# Binding a helix and strand edge on an SCP2 domain

How can a small protein cover nonpolar side chains without stranding the polar groups between them? This site on a bacterial SCP2 domain-containing protein mixes aromatic rings, alanines, lysines and exposed backbone, and any polar group that loses water needs another partner.

Target sequence: MRLSLLLFLLSVKLKMAAKTNEAFQNYIGTIELKILIKTANNRWGRLFVFDKGKVSSIGGANHISDAALVWSDPGSAFSVMLKGTEEASFNAAAKGKLKVEGMAYYIQWFNDAVKIIM

Starting minibinder, 86 residues: MVTRELERPNYTIRVEGTLNPIPDKPGRYAFDFEVTVEDEEGRRSYAWALHVVDNPAKLREAVRKMGRRADEIVEFADEARAEEEA

Backbone model:
């Protein structure tokens, strides 16, 4: 529950930034990209869709994406994402709680996009 | 895709490197590296890195270099787990 709410709130912030934040609008440009954040057991997740300057999202873990952040469990995902630091993410990966799937370039791109609105 | 596996006394390291063209930057490539370390208890540690390059011929060397850095990932993982268990 807490992870699903966090991901939904993140999607709302991204959608609003696409409409109102010039730095964010310039950064995302016209990219077409799908980023999935999910748990390894596929019980929780959200797909973030960047489509020609618009941002949308779809709940759930069963989606095709260009890259994914895969968390071992929703508690780890929630606590690390709430901290919001690269160190917390790196520590989580080192402990086996976070894995990147797909093209890491796009994961870095997504993280940089989120930094603009935080 | 280039894959390298290394064995150490207490853990196994797998490094996978891929070369991907960057869609919005013609002539540029991303070397994406995924490192998986598994200890004797089956616990896994992950890391990733990327480099943007204009010379794709060095993929195998880049994967080999990342394999040698995996010992540092193990040390970091051990420290992170110790801090959590305090």
């Amino acid at each position: 529950m807490r992870l699903s709410l966090l991901l939904f709130l993140l999607s709302v912030k991204l959608k609003m930034a696409a409409k109102t934040n010039e730095a964010f609008q310039n950064y995302i440009g016209t990219i077409e990209l799908k980023i999935l954040i999910k748990t390894a057991n596929n019980r929780w997740g959200r797909l973030f869709v960047f489509d020609k300057g618009k941002v949308s999202s779809i709940g759930g873990a069963n989606h095709i994406s260009d890259a994914a952040l895969v968390w071992s469990d929703p508690g780890s995902a929630f606590s690390v994402m709430l901290k919001g630091t690269e160190e917390a993410s790196f520590n989580a990966a080192a402990k086996g709680k976070l894995k990147v799937e797909g093209m890491a370039y796009y994961i870095q791109w997504f993280n940089d996009a989120v930094k603009i609105i935080m | 895709m280039v894959t390298r596996e290394l064995e150490r006394p207490n853990y196994t390291i797998r490094v996978e490197g891929t070369l991907n063209p960057i869609p919005d930057k013609p002539g540029r490539y991303a070397f994406d590296f995924e490192v998986t370390v598994e200890d004797e208890e089956g616990r896994r540690s992950y890391a990733w890195a990327l480099h943007v390059v204009d010379n794709p011929a060095k993929l195998r060397e880049a994967v080999r270099k990342m394999g040698r850095r995996a010992d540092e990932i193990v040390e970091f993982a051990d420290e992170a787990r110790a801090e959590e268990e305090a």

All structures and binding effects here are inferred by computation, not observed in experiments. Each step edits the reference, the best binder so far, which stays the same unless a replacement is stated.

## 1. Position 30

Arginine in place of Ala30 gives a large predicted loss. The alanine, on the binder's third strand, only grazes target Met103 and Tyr105. The variant has no reliable bound model, possibly because a long, charged side chain cannot fit there.

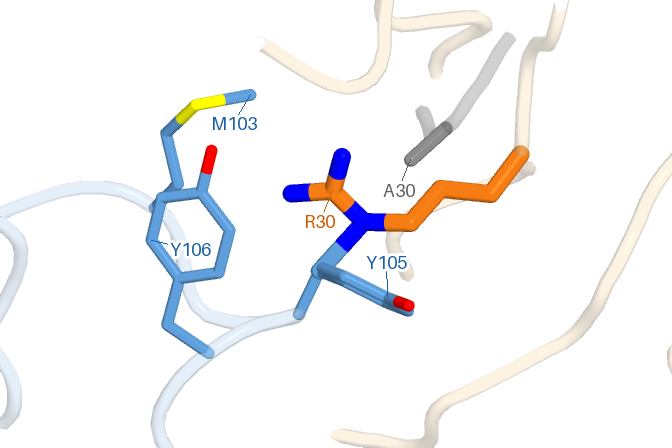
Arginine (orange) in place of Ala30 (gray), with target Met103, Tyr105 and Tyr106 (blue). Throughout, dashed lines are the polar contacts of just the one model drawn; only those that persist from model to model count as bonds in the text.

## 2. Positions 50 and 77

Valine in place of Leu50 and isoleucine in place of Ala77 give a large predicted gain. On the fourth strand, Val50 keeps leucine's contact with target Tyr105 and adds Ala104, while binder Val52 now reaches Tyr105 and binder Tyr46 stops packing against Ala93. Helix position 77 touches target Ala94 either way. The shorter valine may let the sheet settle closer, though neither edit is tested alone. Both enter the reference.

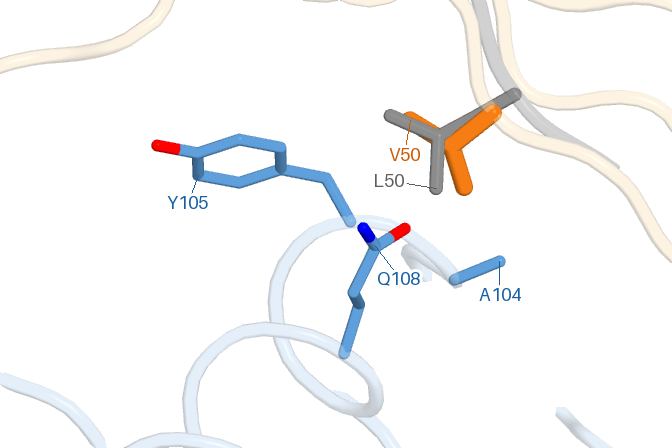
Valine in place of Leu50, with target Ala104, Tyr105 and Gln108.

## 3. Positions 45 and 84

With isoleucine in place of Ser45 and leucine in place of Glu84, the predicted effect is strongly negative. Ser45, on the fourth strand, hydrogen-bonds to the target's Ala94 backbone, and helical Glu84 forms a salt bridge with target Lys97. Hydrocarbon side chains can do neither, which may explain why no dependable complex emerges.

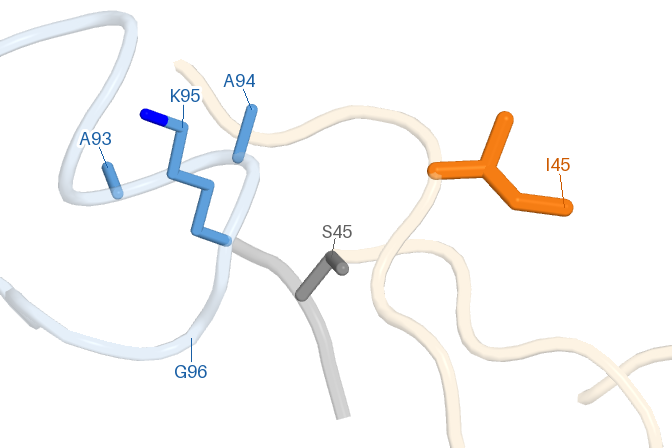
Isoleucine in place of Ser45, overlaid on the reference pose, with target Ala93 through Gly96.

## 4. Positions 46 and 76

Serine in place of Tyr46 and tyrosine in place of Phe76 are predicted to impair binding severely. In the reference, Tyr46 lies against target Gly96 and Lys99, and helical Phe76 against Phe90, Asn91 and Ala94. The variant's placement is uncertain; losing a ring, burying a hydroxyl, or both could be responsible.

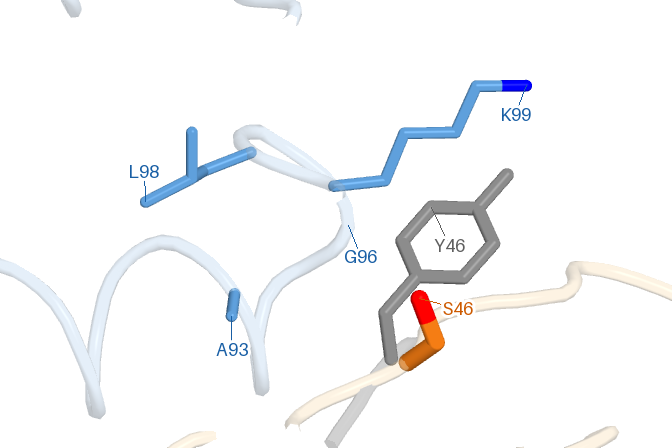
Serine in place of Tyr46, with target Ala93, Gly96, Leu98 and Lys99.

## 5. Position 73

Phenylalanine in place of Ile73 is predicted to improve binding. The isoleucine makes no consistent contact, whereas the ring reaches from the binder's helix to target Phe90 and Ala94, probably filling a nonpolar gap. Binder Trp48 trades Phe90 for Ala104, and binder Ile77 loosens from Ala94. Phe73 joins the reference.

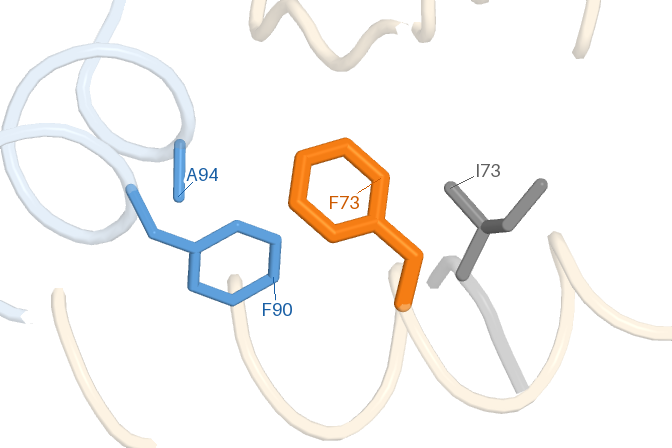
Phenylalanine in place of Ile73, with target Phe90 and Ala94.

## 6. Position 32

Leucine in place of Asp32 brings a large predicted loss. This third-strand aspartate touches target Ala104 and hydrogen-bonds to the Tyr105 backbone. Leucine is similar in size but cannot accept that bond, a plausible reason the variant finds no convincing position.

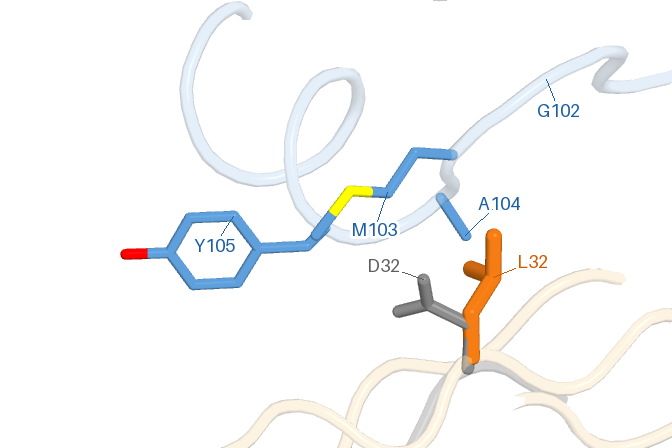
Leucine in place of Asp32, overlaid on the reference pose, with target Gly102 through Tyr105.

## 7. Position 46

For tryptophan in place of Tyr46, the predicted effect is negative. The backbone bond to target Ala93 survives, as does packing against Gly96 and Lys99, so local contacts do not explain the result. Binder Trp48 loses target Ala104, perhaps reflecting a small shift.

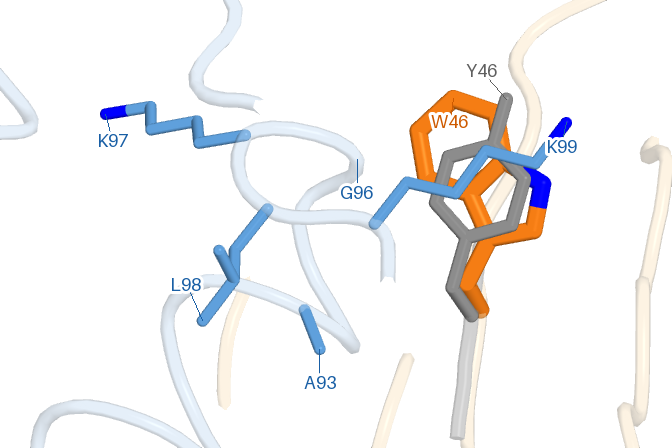
Tryptophan in place of Tyr46, with target Ala93, Gly96 and Lys99.

## 8. Positions 45 and 84

Glutamate in place of Ser45 and valine in place of Glu84 produce a large predicted loss. No trustworthy bound arrangement results. Glu84 only brushes target Lys95 and Lys97 in this reference, so suspicion falls, without proof, on losing the small serine and its bond to target Ala94.

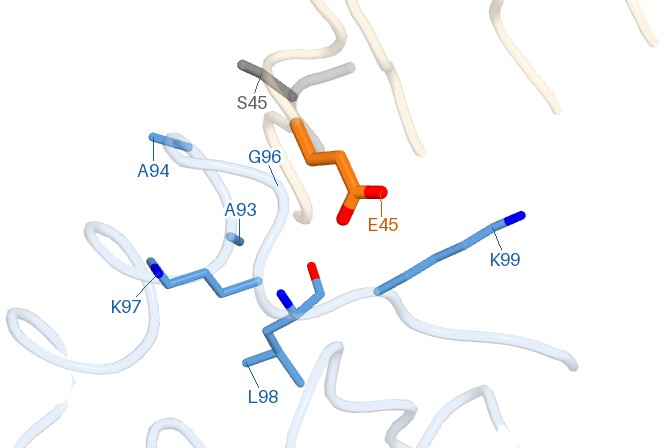
Glutamate in place of Ser45, overlaid on the reference pose, with target Ala93, Ala94 and Gly96.

## 9. Positions 22 and 73

Valine in place of Ile22 and leucine in place of Phe73 are predicted to impair binding greatly. Loop position 22 still touches target Tyr105, while Leu73 keeps Ala94 but loses Phe90. The missing aromatic contact is a likely cause, although the shorter valine may contribute.

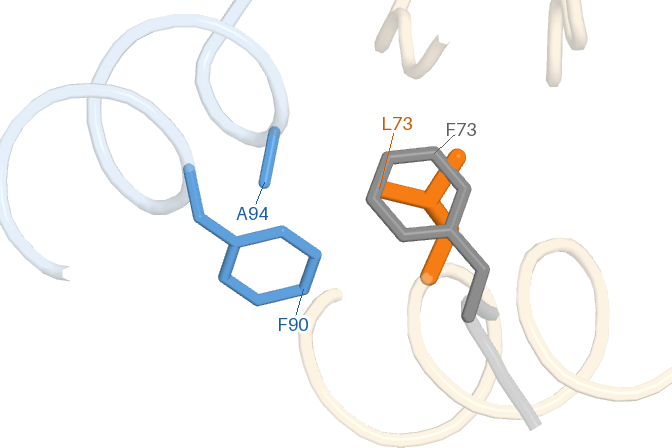
Leucine in place of Phe73, with target Phe90 and Ala94.

## 10. Positions 44 and 76

The predicted effect of tyrosine in place of Arg44 and leucine in place of Phe76 is strongly negative. Fourth-strand position 44 stays at the interface's fringe. Leu76 keeps target Phe90 but gives up Asn91 and Ala94, and binder Phe73 also loses Ala94. New hydrogen bonds to the target backbone at Val100 and Ala104 apparently cannot compensate.

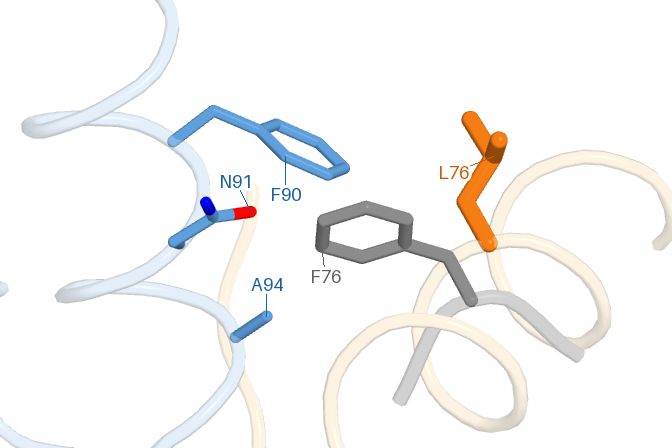
Leucine in place of Phe76, with target Phe90, Asn91 and Ala94.

## 11. Position 81

Glutamine in place of Arg81 causes a large predicted loss. From the binder's helix, arginine lies along target Lys95 and hydrogen-bonds to its backbone. The variant cannot be placed reliably; shorter and uncharged, glutamine may fail to hold that carbonyl.

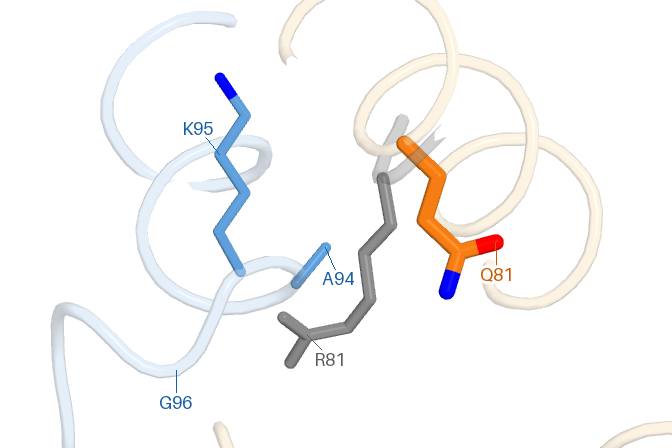
Glutamine in place of Arg81, with target Ala94, Lys95 and Gly96.

## 12. Position 48

Phenylalanine in place of Trp48 is predicted to impair binding sharply. The fourth-strand tryptophan spans target Ala93, Leu98, Val100 and Ala104. The variant lacks a well-defined complex, suggesting that a single ring is too small for this nonpolar patch.

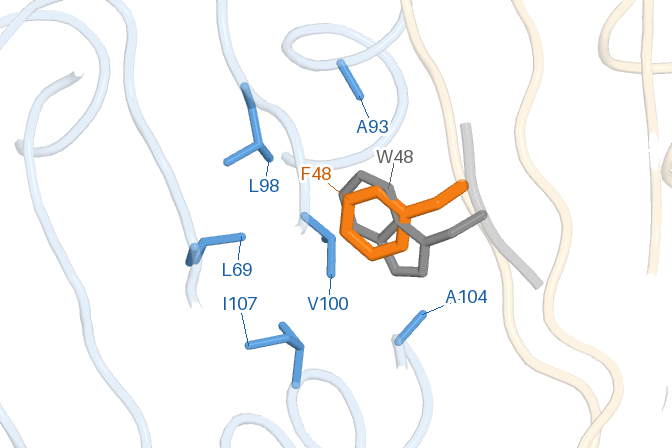
Phenylalanine in place of Trp48, with target Ala93, Leu98, Val100 and Ala104.

## 13. Position 76

Leucine in place of Phe76, now alone, gives a predicted loss. Again it retains target Phe90 without Asn91 or Ala94, so the flat ring's broader coverage seems to matter. The loss is smaller than in step 10, implying that Tyr44 adds to the damage there.

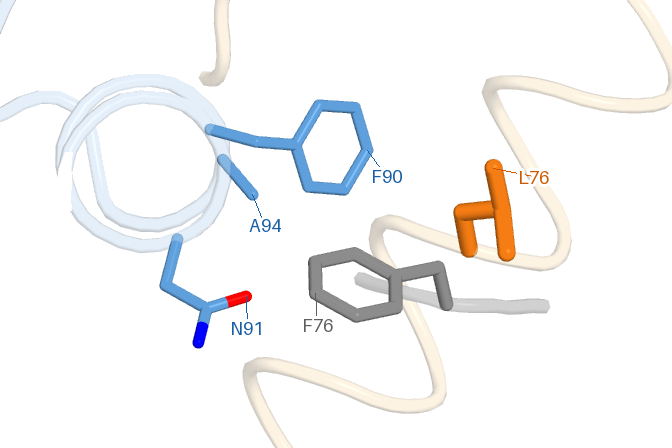
Leucine in place of Phe76, with target Phe90, Asn91 and Ala94.

## 14. Positions 34 and 77

With lysine in place of Glu34 and alanine in place of Ile77, the predicted effect is positive. The third-strand glutamate hardly reaches the target, but lysine lies against Val100 and Glu101 and hydrogen-bonds to the Gly102 backbone. A positive charge may also suit target Glu101 better. Ala77, the starting residue, fits against target Ala94. Both edits enter the reference, their separate contributions unknown.

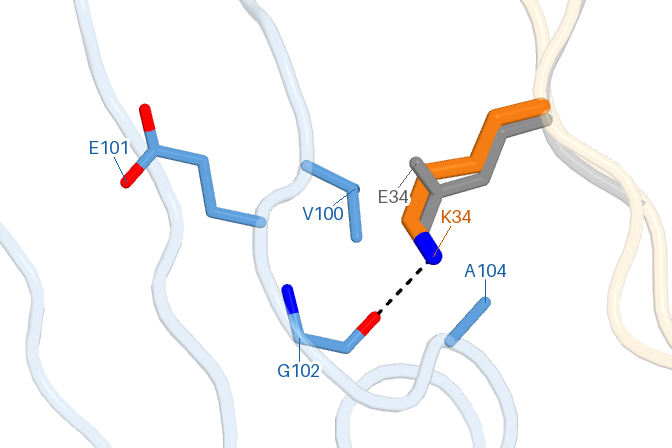
Lysine in place of Glu34, with target Val100, Glu101 and Gly102.

## 15. Positions 76 and 80

Isoleucine in place of Phe76 and phenylalanine in place of Ala80 yield a predicted loss. Ile76 retains only target Phe90. Phe80 adds Phe90, Asn91 and Ala94 to alanine's Lys95 contact, but binder Arg81 loses its bond to Lys95. A ring one helical turn along seems an imperfect substitute.

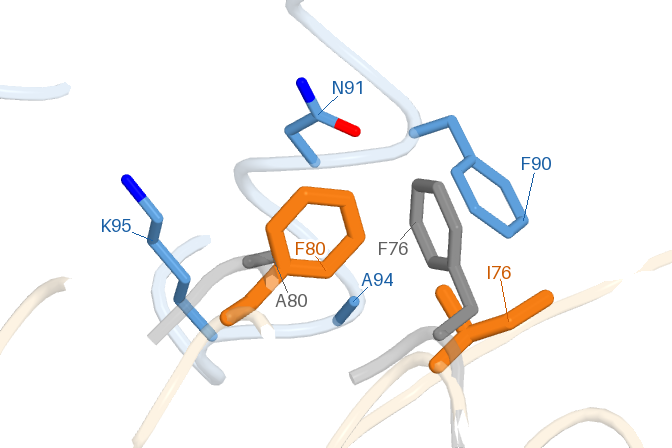
Isoleucine in place of Phe76 and phenylalanine in place of Ala80, with target Phe90, Asn91, Ala94 and Lys95.

## 16. Position 32

Methionine in place of Asp32 is predicted to impair binding. It touches target Met103, Ala104 and Tyr105 but forfeits aspartate's bonds to the backbone of the latter two. Flexibility may make it less costly than leucine, yet packing apparently cannot replace those bonds.

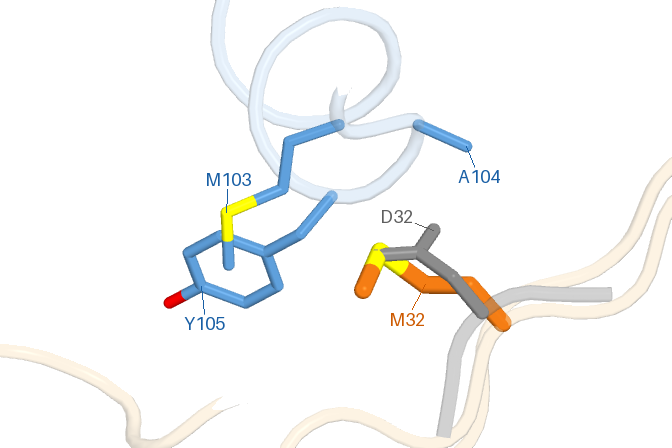
Methionine in place of Asp32, with target Met103, Ala104 and Tyr105.

## 17. Positions 23 and 34

For valine in place of Pro23 and tryptophan in place of Lys34, the predicted effect is negative. In the binder's loop, proline only skims target Tyr106; valine packs against it and target Ile31, adding a backbone hydrogen bond to Tyr106. Trp34, however, loses lysine's close packing and its bond to target Gly102, which may outweigh those additions.

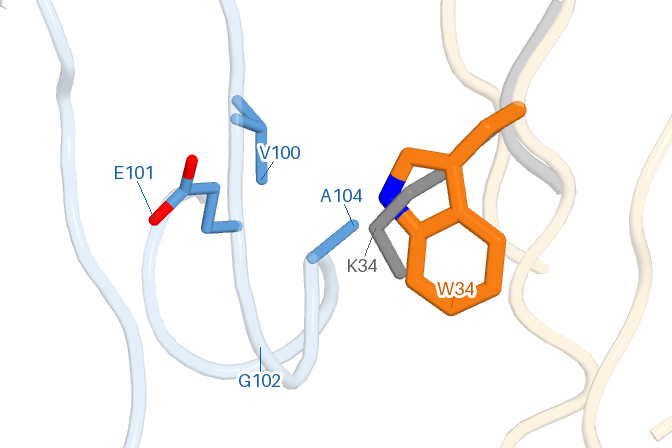
Tryptophan in place of Lys34, with target Val100, Glu101 and Gly102.

## 18. Positions 76 and 84

Leucine in place of both Phe76 and Glu84 leads to a predicted loss. Leu76 again holds only target Phe90. Leu84 touches target Asn91 and Lys95 but cannot form glutamate's salt bridges with Lys95 and Lys97. Since Leu76 alone is unfavorable in step 13, the bridges' value remains unclear.

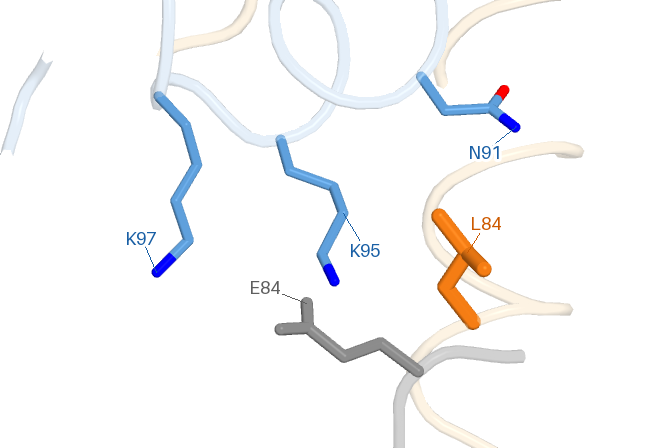
Leucine in place of Glu84, with target Asn91, Lys95 and Lys97.

## 19. Positions 45 and 46

Tyrosine in place of Ser45 and methionine in place of Tyr46 give a large predicted loss. Hydrogen bonds to target Ala93 and Ala94 disappear, leaving Tyr45 against Lys95 and Met46 against Lys99. Binder Arg81 also loses Lys95, suggesting that this strand no longer seats closely.

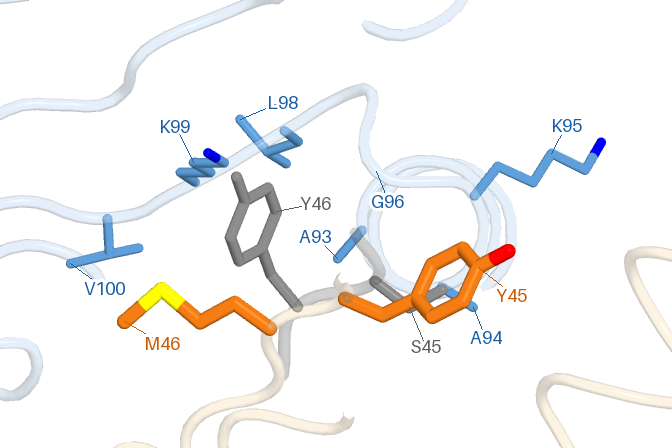
Tyrosine in place of Ser45 and methionine in place of Tyr46, with target Ala93, Ala94, Lys95 and Lys99.

## What this target wants

The best design is the reference from step 14. It differs from the start by Lys34, Val50 and Phe73, together a large predicted gain, and its interface is modelled with confidence.

Final sequence: MVTRELERPNYTIRVEGTLNPIPDKPGRYAFDFKVTVEDEEGRRSYAWAVHVVDNPAKLREAVRKMGRRADEFVEFADEARAEEEA

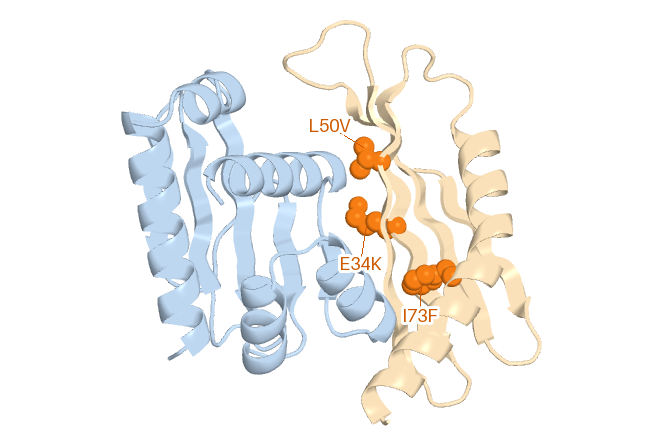
The final complex, with the target pale blue, the binder pale orange and side chains that differ from the start as orange spheres.

The predictions favor aromatic rings matched to each patch: binder Trp48 over target Ala93, Leu98, Val100 and Ala104; Phe73 and Phe76 against target Phe90 and Ala94; and Tyr46 along target Gly96 and Lys99. Near target Tyr105, they favor the compact Ala30 and, on evidence from a paired edit, Val50.

They also favor partners for the target's backbone: binder Asp32 for Ala104 and Tyr105, and Arg81 for Lys95. Ser45 for Ala94 and Lys34 for Gly102 fit this pattern, though both are tested only in pairs, as is Glu84 beside the target's lysines.

The changes to avoid, by these predictions, are shrinking the rings, enlarging positions 30, 45 or 46, and trading hydrogen bonds to the target's backbone for nonpolar bulk.